Minibinder variants against bacterial 4-oxalocrotonate tautomerase

This site on bacterial 4-oxalocrotonate tautomerase poses a mixed chemical problem. A loop of methionine, leucine and proline lies alongside exposed backbone groups and side chains of both charges, so a binder has to cover nonpolar surface while leaving polar groups with partners or access to water. The binder here has 76 residues and meets the site with two helices. Nothing is measured in a lab: every structure and every effect is a computed prediction.

Target sequence: MPLVTVTLTKGKPQQYIEQVSGSINNALLESYMLPPNDLFQRFLQLEPGAFIYDRHYRGGPRSDDFILVEVKSNARRTEEKDAAFKSIVEHLSKSPGVRPEDVMIIFDSHSTAEDYSFGSGISANKN

Starting binder: GLRDVPPENKPAARAELRFDIRDHKDDIPYFKRSISGYQAMPDANSPRVQRLISKAKQFLANAKQDLKDSIADLAQ

Structure prediction before any mutation:
């Protein structure tokens, strides 16, 4: 189960948020073998002055449409993460049309089932 | 395997293998859920979903083999 956190500047219509969500979900289906019913995403929509990022560091140029995609998951191979980087960018460029230069992706993939409870205080390692 | 690891390094090498075993054990039910999910999609017979099923089956096979190898390595 990956948990996706998307950070972007406040002001996009709900349809834009839904397109970003669907594109990331489809990308993870293809690159991460995400099960169709394994959808955990949150969107942090920040005021313009609260989302500060460099326009050129190791990429860019970044615009006001910059988004940060964080994926917290169990351990994955480098090749799987590389495929996810490409797929997320490709899908977002088509829907809603986010430029590749505006997409930054961070994986936090150091966990196993013992680190998760999906509810009721029950460890995923016992489920 | 552990046979070739210097004695002073064996505790750390065992810890790494135990983490790998837990990781591979997690992957198996994950890929099984992926396969079941793809097979249940309305468009499961489409070329796209059939490719997802085939890829997930390969990932499942790899995870099972990696688990077997890690257990064997830990036993050395």
């Amino acid at each position: 189960m990956p948990l996706v956190t998307v950070t972007l500047t406040k002001g996009k219509p709900q349809q834009y948020i839904e397109q970003v969500s669907g594109s990331i979900n489809n990308a993870l289906l293809e690159s991460y073998m995400l099960p169709p019913n394994d959808l955990f995403q949150r969107f942090l929509q920040l005021e313009p002055g609260a989302f500060i990022y460099d326009r050129h560091y190791r990429g860019g140029p970044r615009s006001d449409d910059f988004i940060l995609v964080e994926v917290k998951s169990n351990a994955r191979r480098t090749e799987e993460k590389d495929a996810a980087f490409k797929s997320i960018v490709e899908h977002l460029s088509k829907s809603p049309g986010v430029r590749p230069e505006d997409v930054m992706i961070i994986f936090d993939s150091h966990s196993t089932a013992e680190d998760y409870s999906f509810g009721s205080g029950i460890s995923a390692n016992k489920n | 395997g552990l046979r070739d690891v210097p004695p002073e390094n064996k505790p750390a090498a065992r810890a790494e293998l135990r983490f790998d075993i837990r990781d591979h054990k997690d992957d198996i039910p994950y890929f099984k859920r992926s396969i079941s999910g793809y097979q249940a999609m309305p468009d499961a017979n489409s070329p796209r979903v059939q490719r997802l099923i085939s890829k997930a089956k390969q990932f499942l096979a790899n995870a099972k083999q990696d688990l077997k190898d890690s257990i064997a390595d830990l036993a050395q």

Each candidate is made from the reference, the best design so far, and compared with it. The starting binder is the first reference.

The first candidate changes K to W at position 55. Binder K55 hydrogen-bonds to the backbone of target E30 and lies against target M33. This variant is predicted to be a weaker binder than the reference. It has no reliable modelled placement, but a rigid indole may be a poor substitute for a flexible chain with a polar tip.

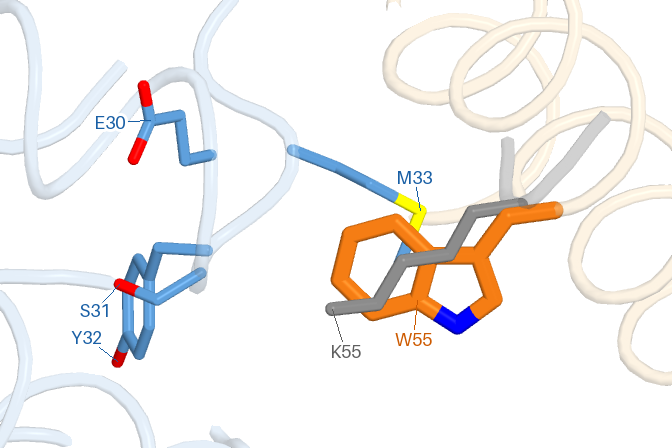
K to W at position 55, with the old side chain in gray, the new one in orange, and target E30, S31, Y32 and M33 in blue. Only one of the repeated predictions is pictured each time, with dashes for its possible hydrogen bonds; only those that persist from model to model count as bonds in the text.

The next candidate combines D to Y at position 27 with G to Y at position 37. Binder D27 hydrogen-bonds to target N74 and forms a salt bridge with target R76, while G37 grazes target P36. The pair is a large predicted loss for binding. No dependable complex emerges; crowding by either ring is plausible, but the mutations cannot be separated.

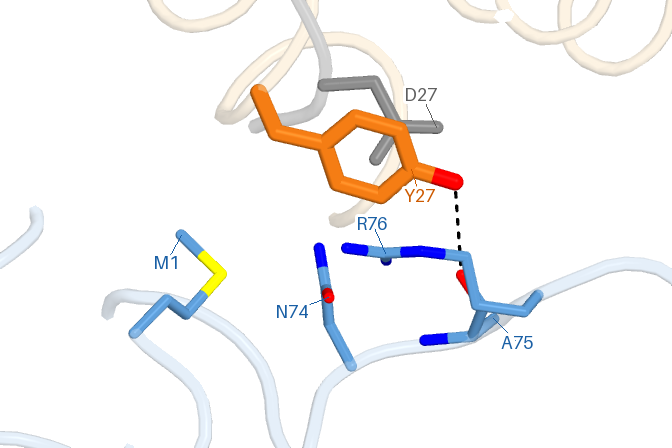
D to Y at position 27, with target M1, N74, A75 and R76.

Another pairs Y to G at position 38 with L to H at position 52. Binder Y38 rests on target L29, M33, L34 and P36, hydrogen-bonding to backbone there, and L52 touches target L29 and E30. Carrying both mutations, the binder is expected to attach far less firmly. Its placement is uncertain, though both changes plausibly strip nonpolar cover from the same patch.

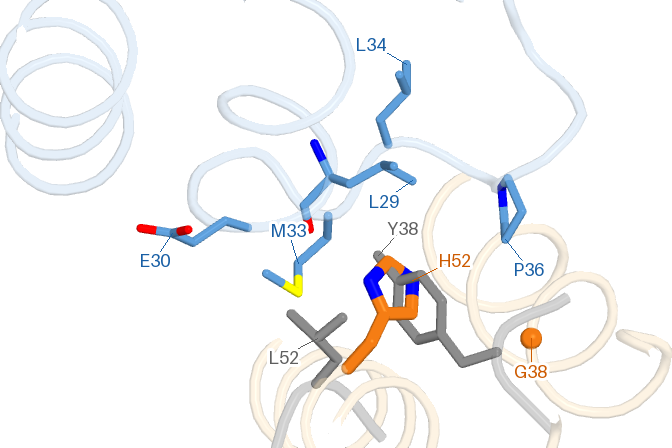
Y to G at position 38 and L to H at position 52, with target L29, E30, M33, L34 and P36.

Next come D to N at position 27 and R to Y at position 48, replacing residues that form salt bridges with target R76 and E30, respectively. Together they probably improve binding greatly, according to the prediction, and this candidate becomes the reference. Binder N27 keeps the hydrogen bond to target N74 and adds one to the backbone of A75, while Y48 touches and hydrogen-bonds to target E30. An amide can donate hydrogen bonds as a carboxylate cannot, which may help, but neither mutation can be credited alone.

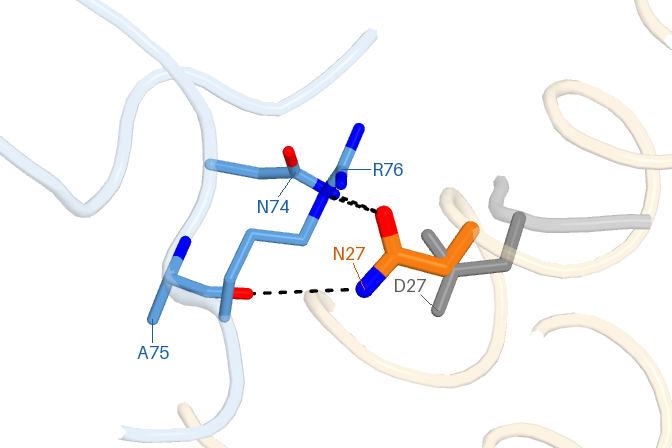
D to N at position 27, with target N74, A75 and R76.

S to M at position 34 replaces a serine that hydrogen-bonds to the backbone of target M33 and touches P35. The variant is a stronger predicted binder than the reference and takes its place. Binder M34 lies across target M33, L34 and P35, suggesting that nonpolar contact along this loop is worth more than the serine's bond.

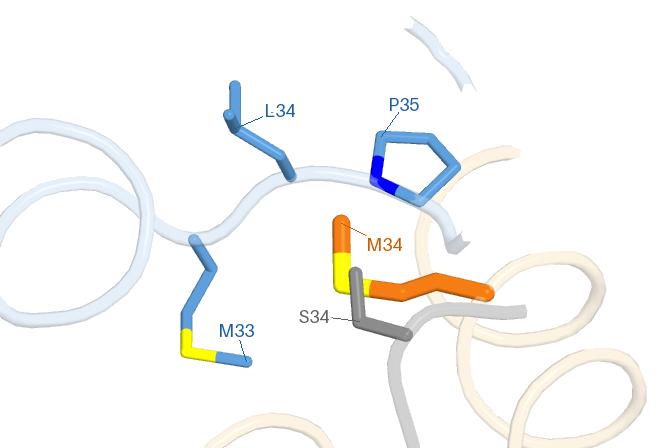
S to M at position 34, with target M33, L34 and P35.

Y to I at position 48 comes with N to Q at position 62. In the current reference, Y48 only brushes target L29, and N62 rests against target R77. The combination is a computed loss for binding. Binder I48 has no lasting contact and Q62 still touches target R77, so the contacts offer little explanation.

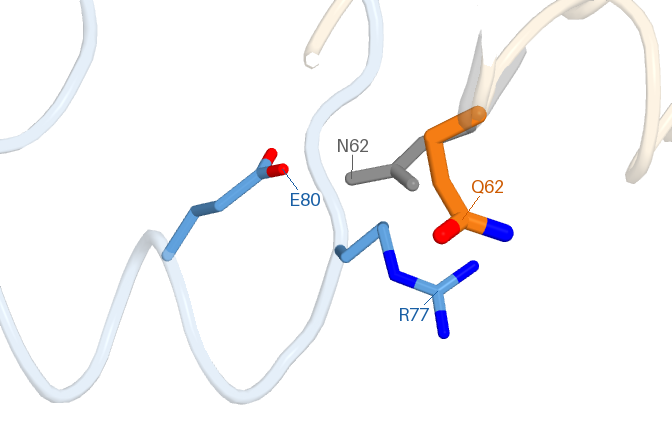
N to Q at position 62, with target R77 and E80.

R to K at position 22 alters an arginine that hydrogen-bonds to target T112 and forms salt bridges with E114 and D115. With lysine, the binder is expected to attach about as firmly, and the reference stays. Binder K22 touches target T112 and pairs with E114, which apparently suffices.

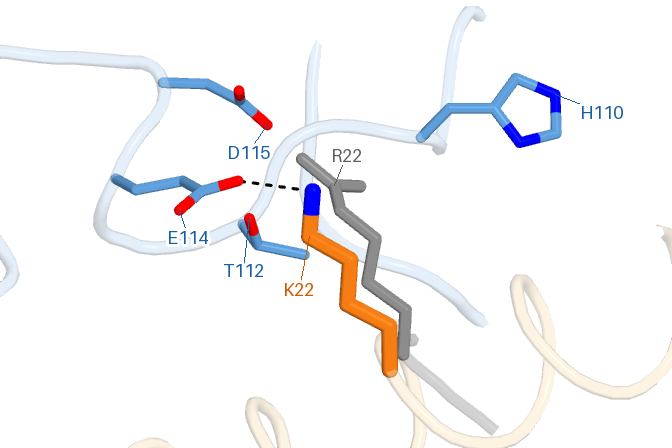
R to K at position 22, with target H110, T112, E114 and D115.

The following candidate has M to V at position 34 and G to F at position 37. Binder M34 spans target M33 to P35, and G37 sits at the edge of target P36. In the prediction, the pair probably impairs binding. Binder V34 reaches only target P35, while F37 meets target P35, P36 and N37. The added ring may shift how the helix sits on the loop.

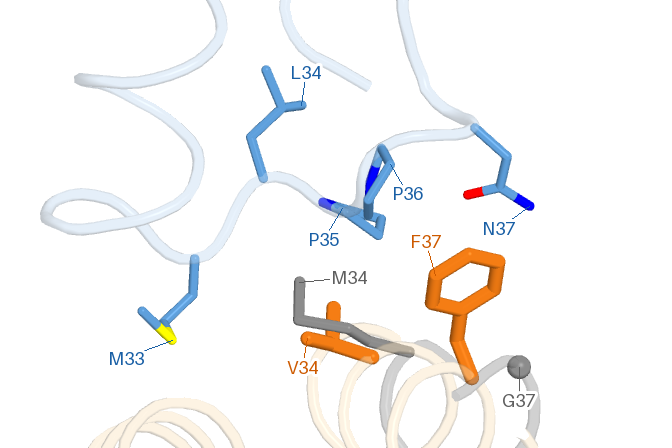
M to V at position 34 and G to F at position 37, with target M33 through N37.

F to I at position 19 is joined by N to L at position 27. Binder F19 touches target H110, and N27 hydrogen-bonds to target N74 and the A75 backbone. This variant is modelled as a weaker binder than the reference. Binder I19 finds no stable partner, L27 merely touches target N74, and R22 loses its hydrogen bond and salt bridges. The lost polar contacts are a plausible cause, though neither mutation is isolated.

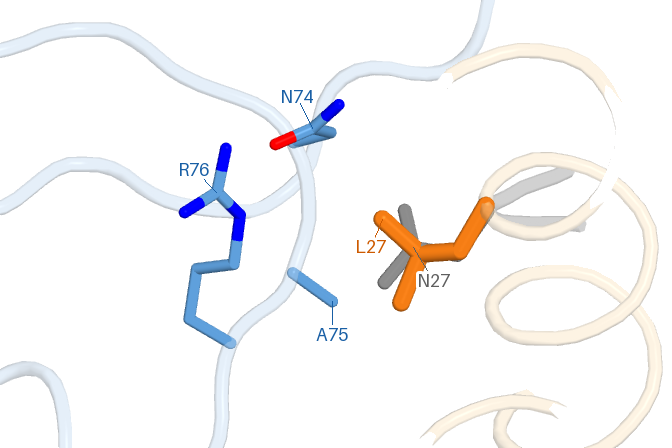
N to L at position 27, with target N74, A75 and R76.

F to H at position 59 changes a ring that sits among target Y32, M33, R76 and E80. The mutation is a predicted loss for binding. Binder H59 retains only target M33 and E80, so a smaller, more polar ring seems to fill this space less well.

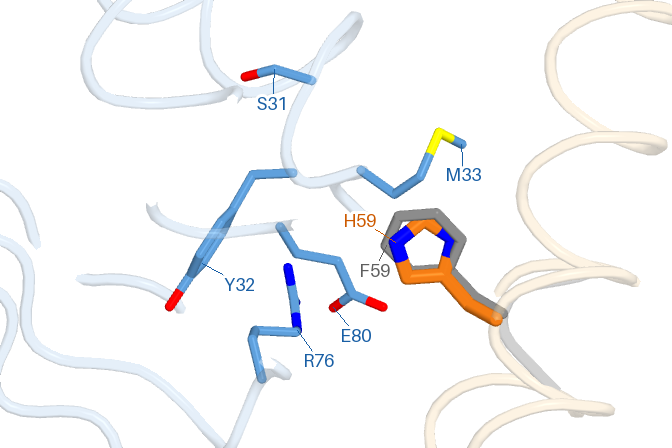
F to H at position 59, with target S31, Y32, M33, R76 and E80.

N to E at position 62 puts an acid where asparagine leans on target R77. Carrying it, the binder is expected to attach less firmly. Binder E62 forms a salt bridge with target R77 but also approaches the like-charged E80. Extra length, perhaps compounded by repulsion, may outweigh the new pairing.

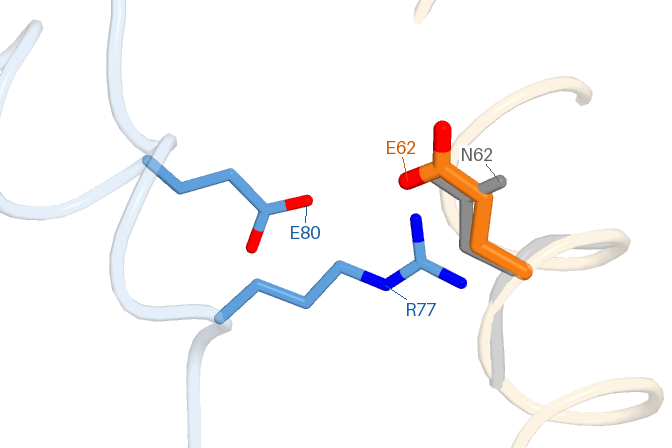
N to E at position 62, with target R77 and E80.

F to R at position 59 exchanges the ring contacting target Y32, M33, R76 and E80 for a positive charge. As computed, this probably impairs binding. Binder R59 pairs with target E80, but loses Y32 and comes near the positive R77. As with histidine, a polar group appears to be a poor replacement for the nonpolar ring.

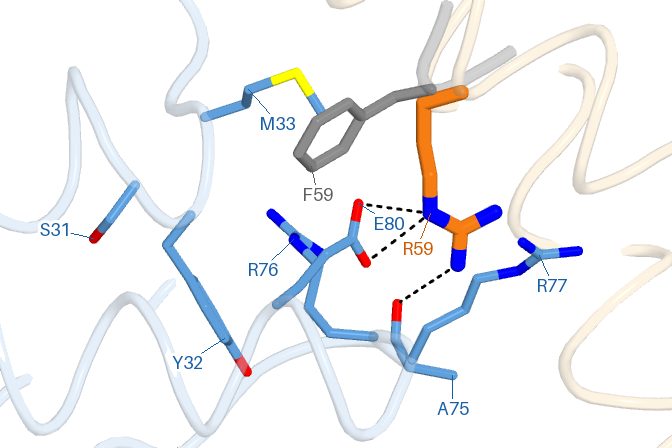
F to R at position 59, with target Y32, M33, R76, R77 and E80 among the residues drawn.

D to S at position 23 shortens a residue that touches target A75 and hydrogen-bonds to H110. The variant is predicted to bind more weakly than the reference. Binder S23 only skims target A75 and T112, and the neighbouring R22 loses its bonds to target T112 and D115. The aspartate may help hold this stretch of helix in place.

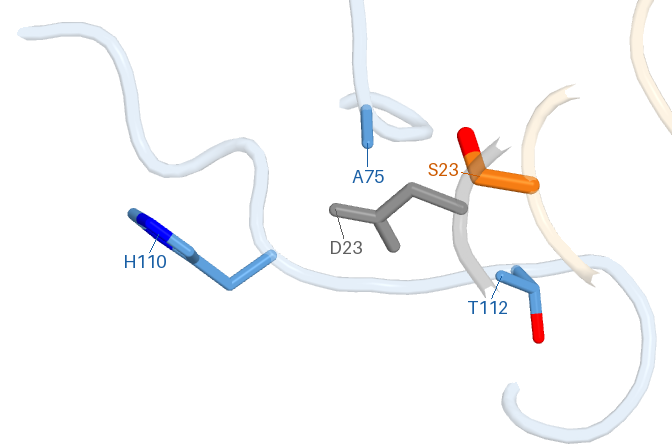
D to S at position 23, with target A75, H110 and T112.

M to S at position 34 is combined with F to R at position 59. Binder M34 covers target M33 to P35, and F59 contacts target Y32, M33, R76 and E80. The pair is a large computed loss for binding. Binder S34 regains its bond to the target M33 backbone, while R59 pairs with target E80 close to the positive R76. The drop exceeds that for R59 alone, consistent with an added cost of uncovering the loop.

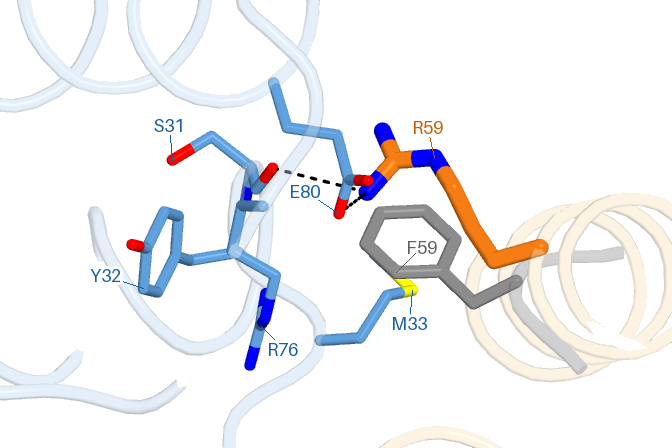
F to R at position 59, with target S31, Y32, M33, R76 and E80.

N to Q at position 62, now alone, lengthens the amide beside target R77. With this mutation, the binder is expected to hold less firmly. Binder Q62 still touches target R77, but D23 loses its bond to target H110 and F59 its contact with target R76. Glutamine and glutamate are both a carbon longer than asparagine, which points to length as their shared problem.

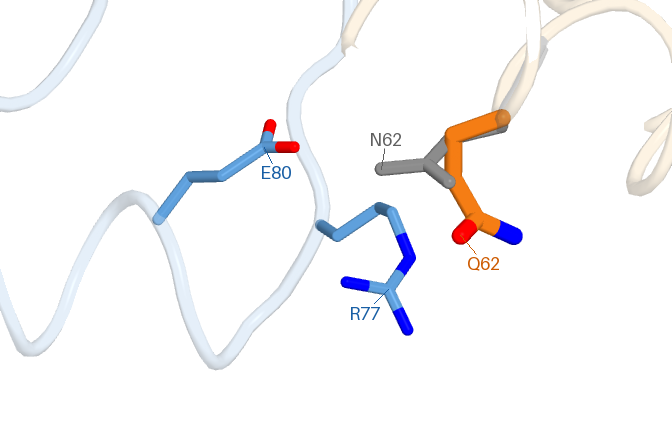
N to Q at position 62, beside target R77 and E80.

F to R at position 19 replaces the ring resting on target H110. By prediction, it probably makes no difference to binding, and the reference stays. Binder R19 has no persistent target contact, suggesting that the ring contributes little.

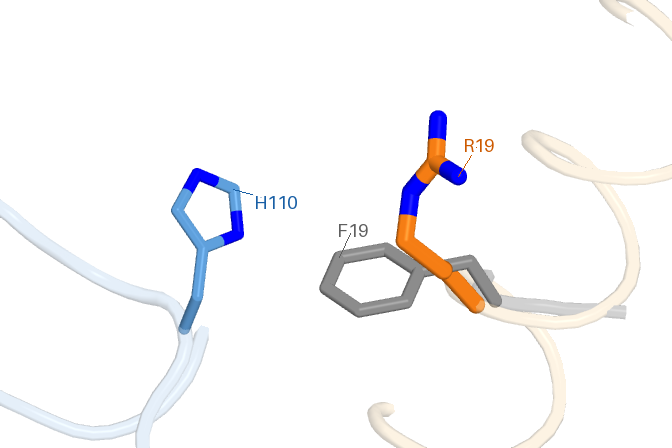
F to R at position 19, with target H110.

M to V at position 34, on its own, shortens the side chain covering target M33, L34 and P35. This variant is essentially no different from the reference in predicted binding and is not carried forward. Binder V34 reaches the same residues, so the earlier paired loss likely stems from F37, alone or in combination with valine.

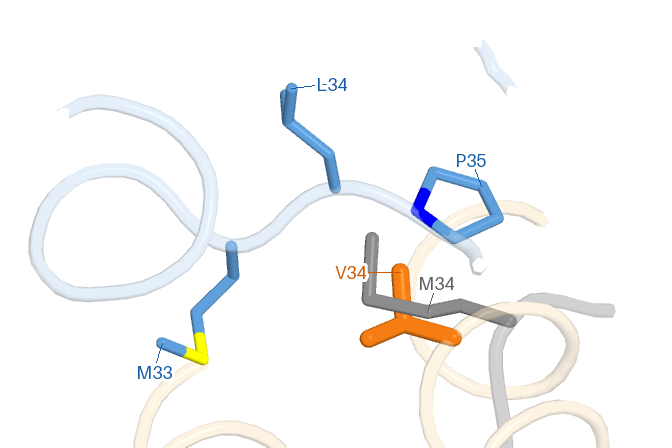
M to V at position 34, with target M33, L34 and P35.

The best design overall carries D to N at position 27, S to M at position 34 and R to Y at position 48, and is predicted to bind far better than the start.

Final binder: GLRDVPPENKPAARAELRFDIRDHKDNIPYFKRMISGYQAMPDANSPYVQRLISKAKQFLANAKQDLKDSIADLAQ

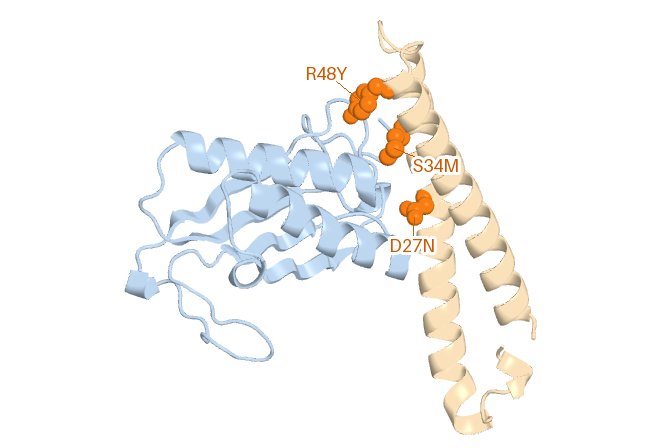
The final complex, with the target in pale blue, the binder in pale orange and the side chains that differ from the start as orange spheres.

Around target Y32 to P36, the predictions favor nonpolar cover: methionine or valine at binder position 34 and phenylalanine at 59. They also favor keeping binder K55, along with Y38 and L52, although those two are tested only together. Toward target N74, A75 and H110 to D115, they favor polar partners: aspartate at binder position 23, arginine or lysine at 22, and asparagine at 27, whose gain is seen only alongside Y48. Binder position 19 accepts either phenylalanine or arginine.

The predictions argue against tryptophan at binder position 55, polar replacements at 59, longer side chains at 62 and, on evidence from paired mutations, aromatic rings at 37 or tyrosine and leucine at 27. They also discourage adding a charge near target R76, R77 and E80, where a new salt bridge brings a like charge close as well.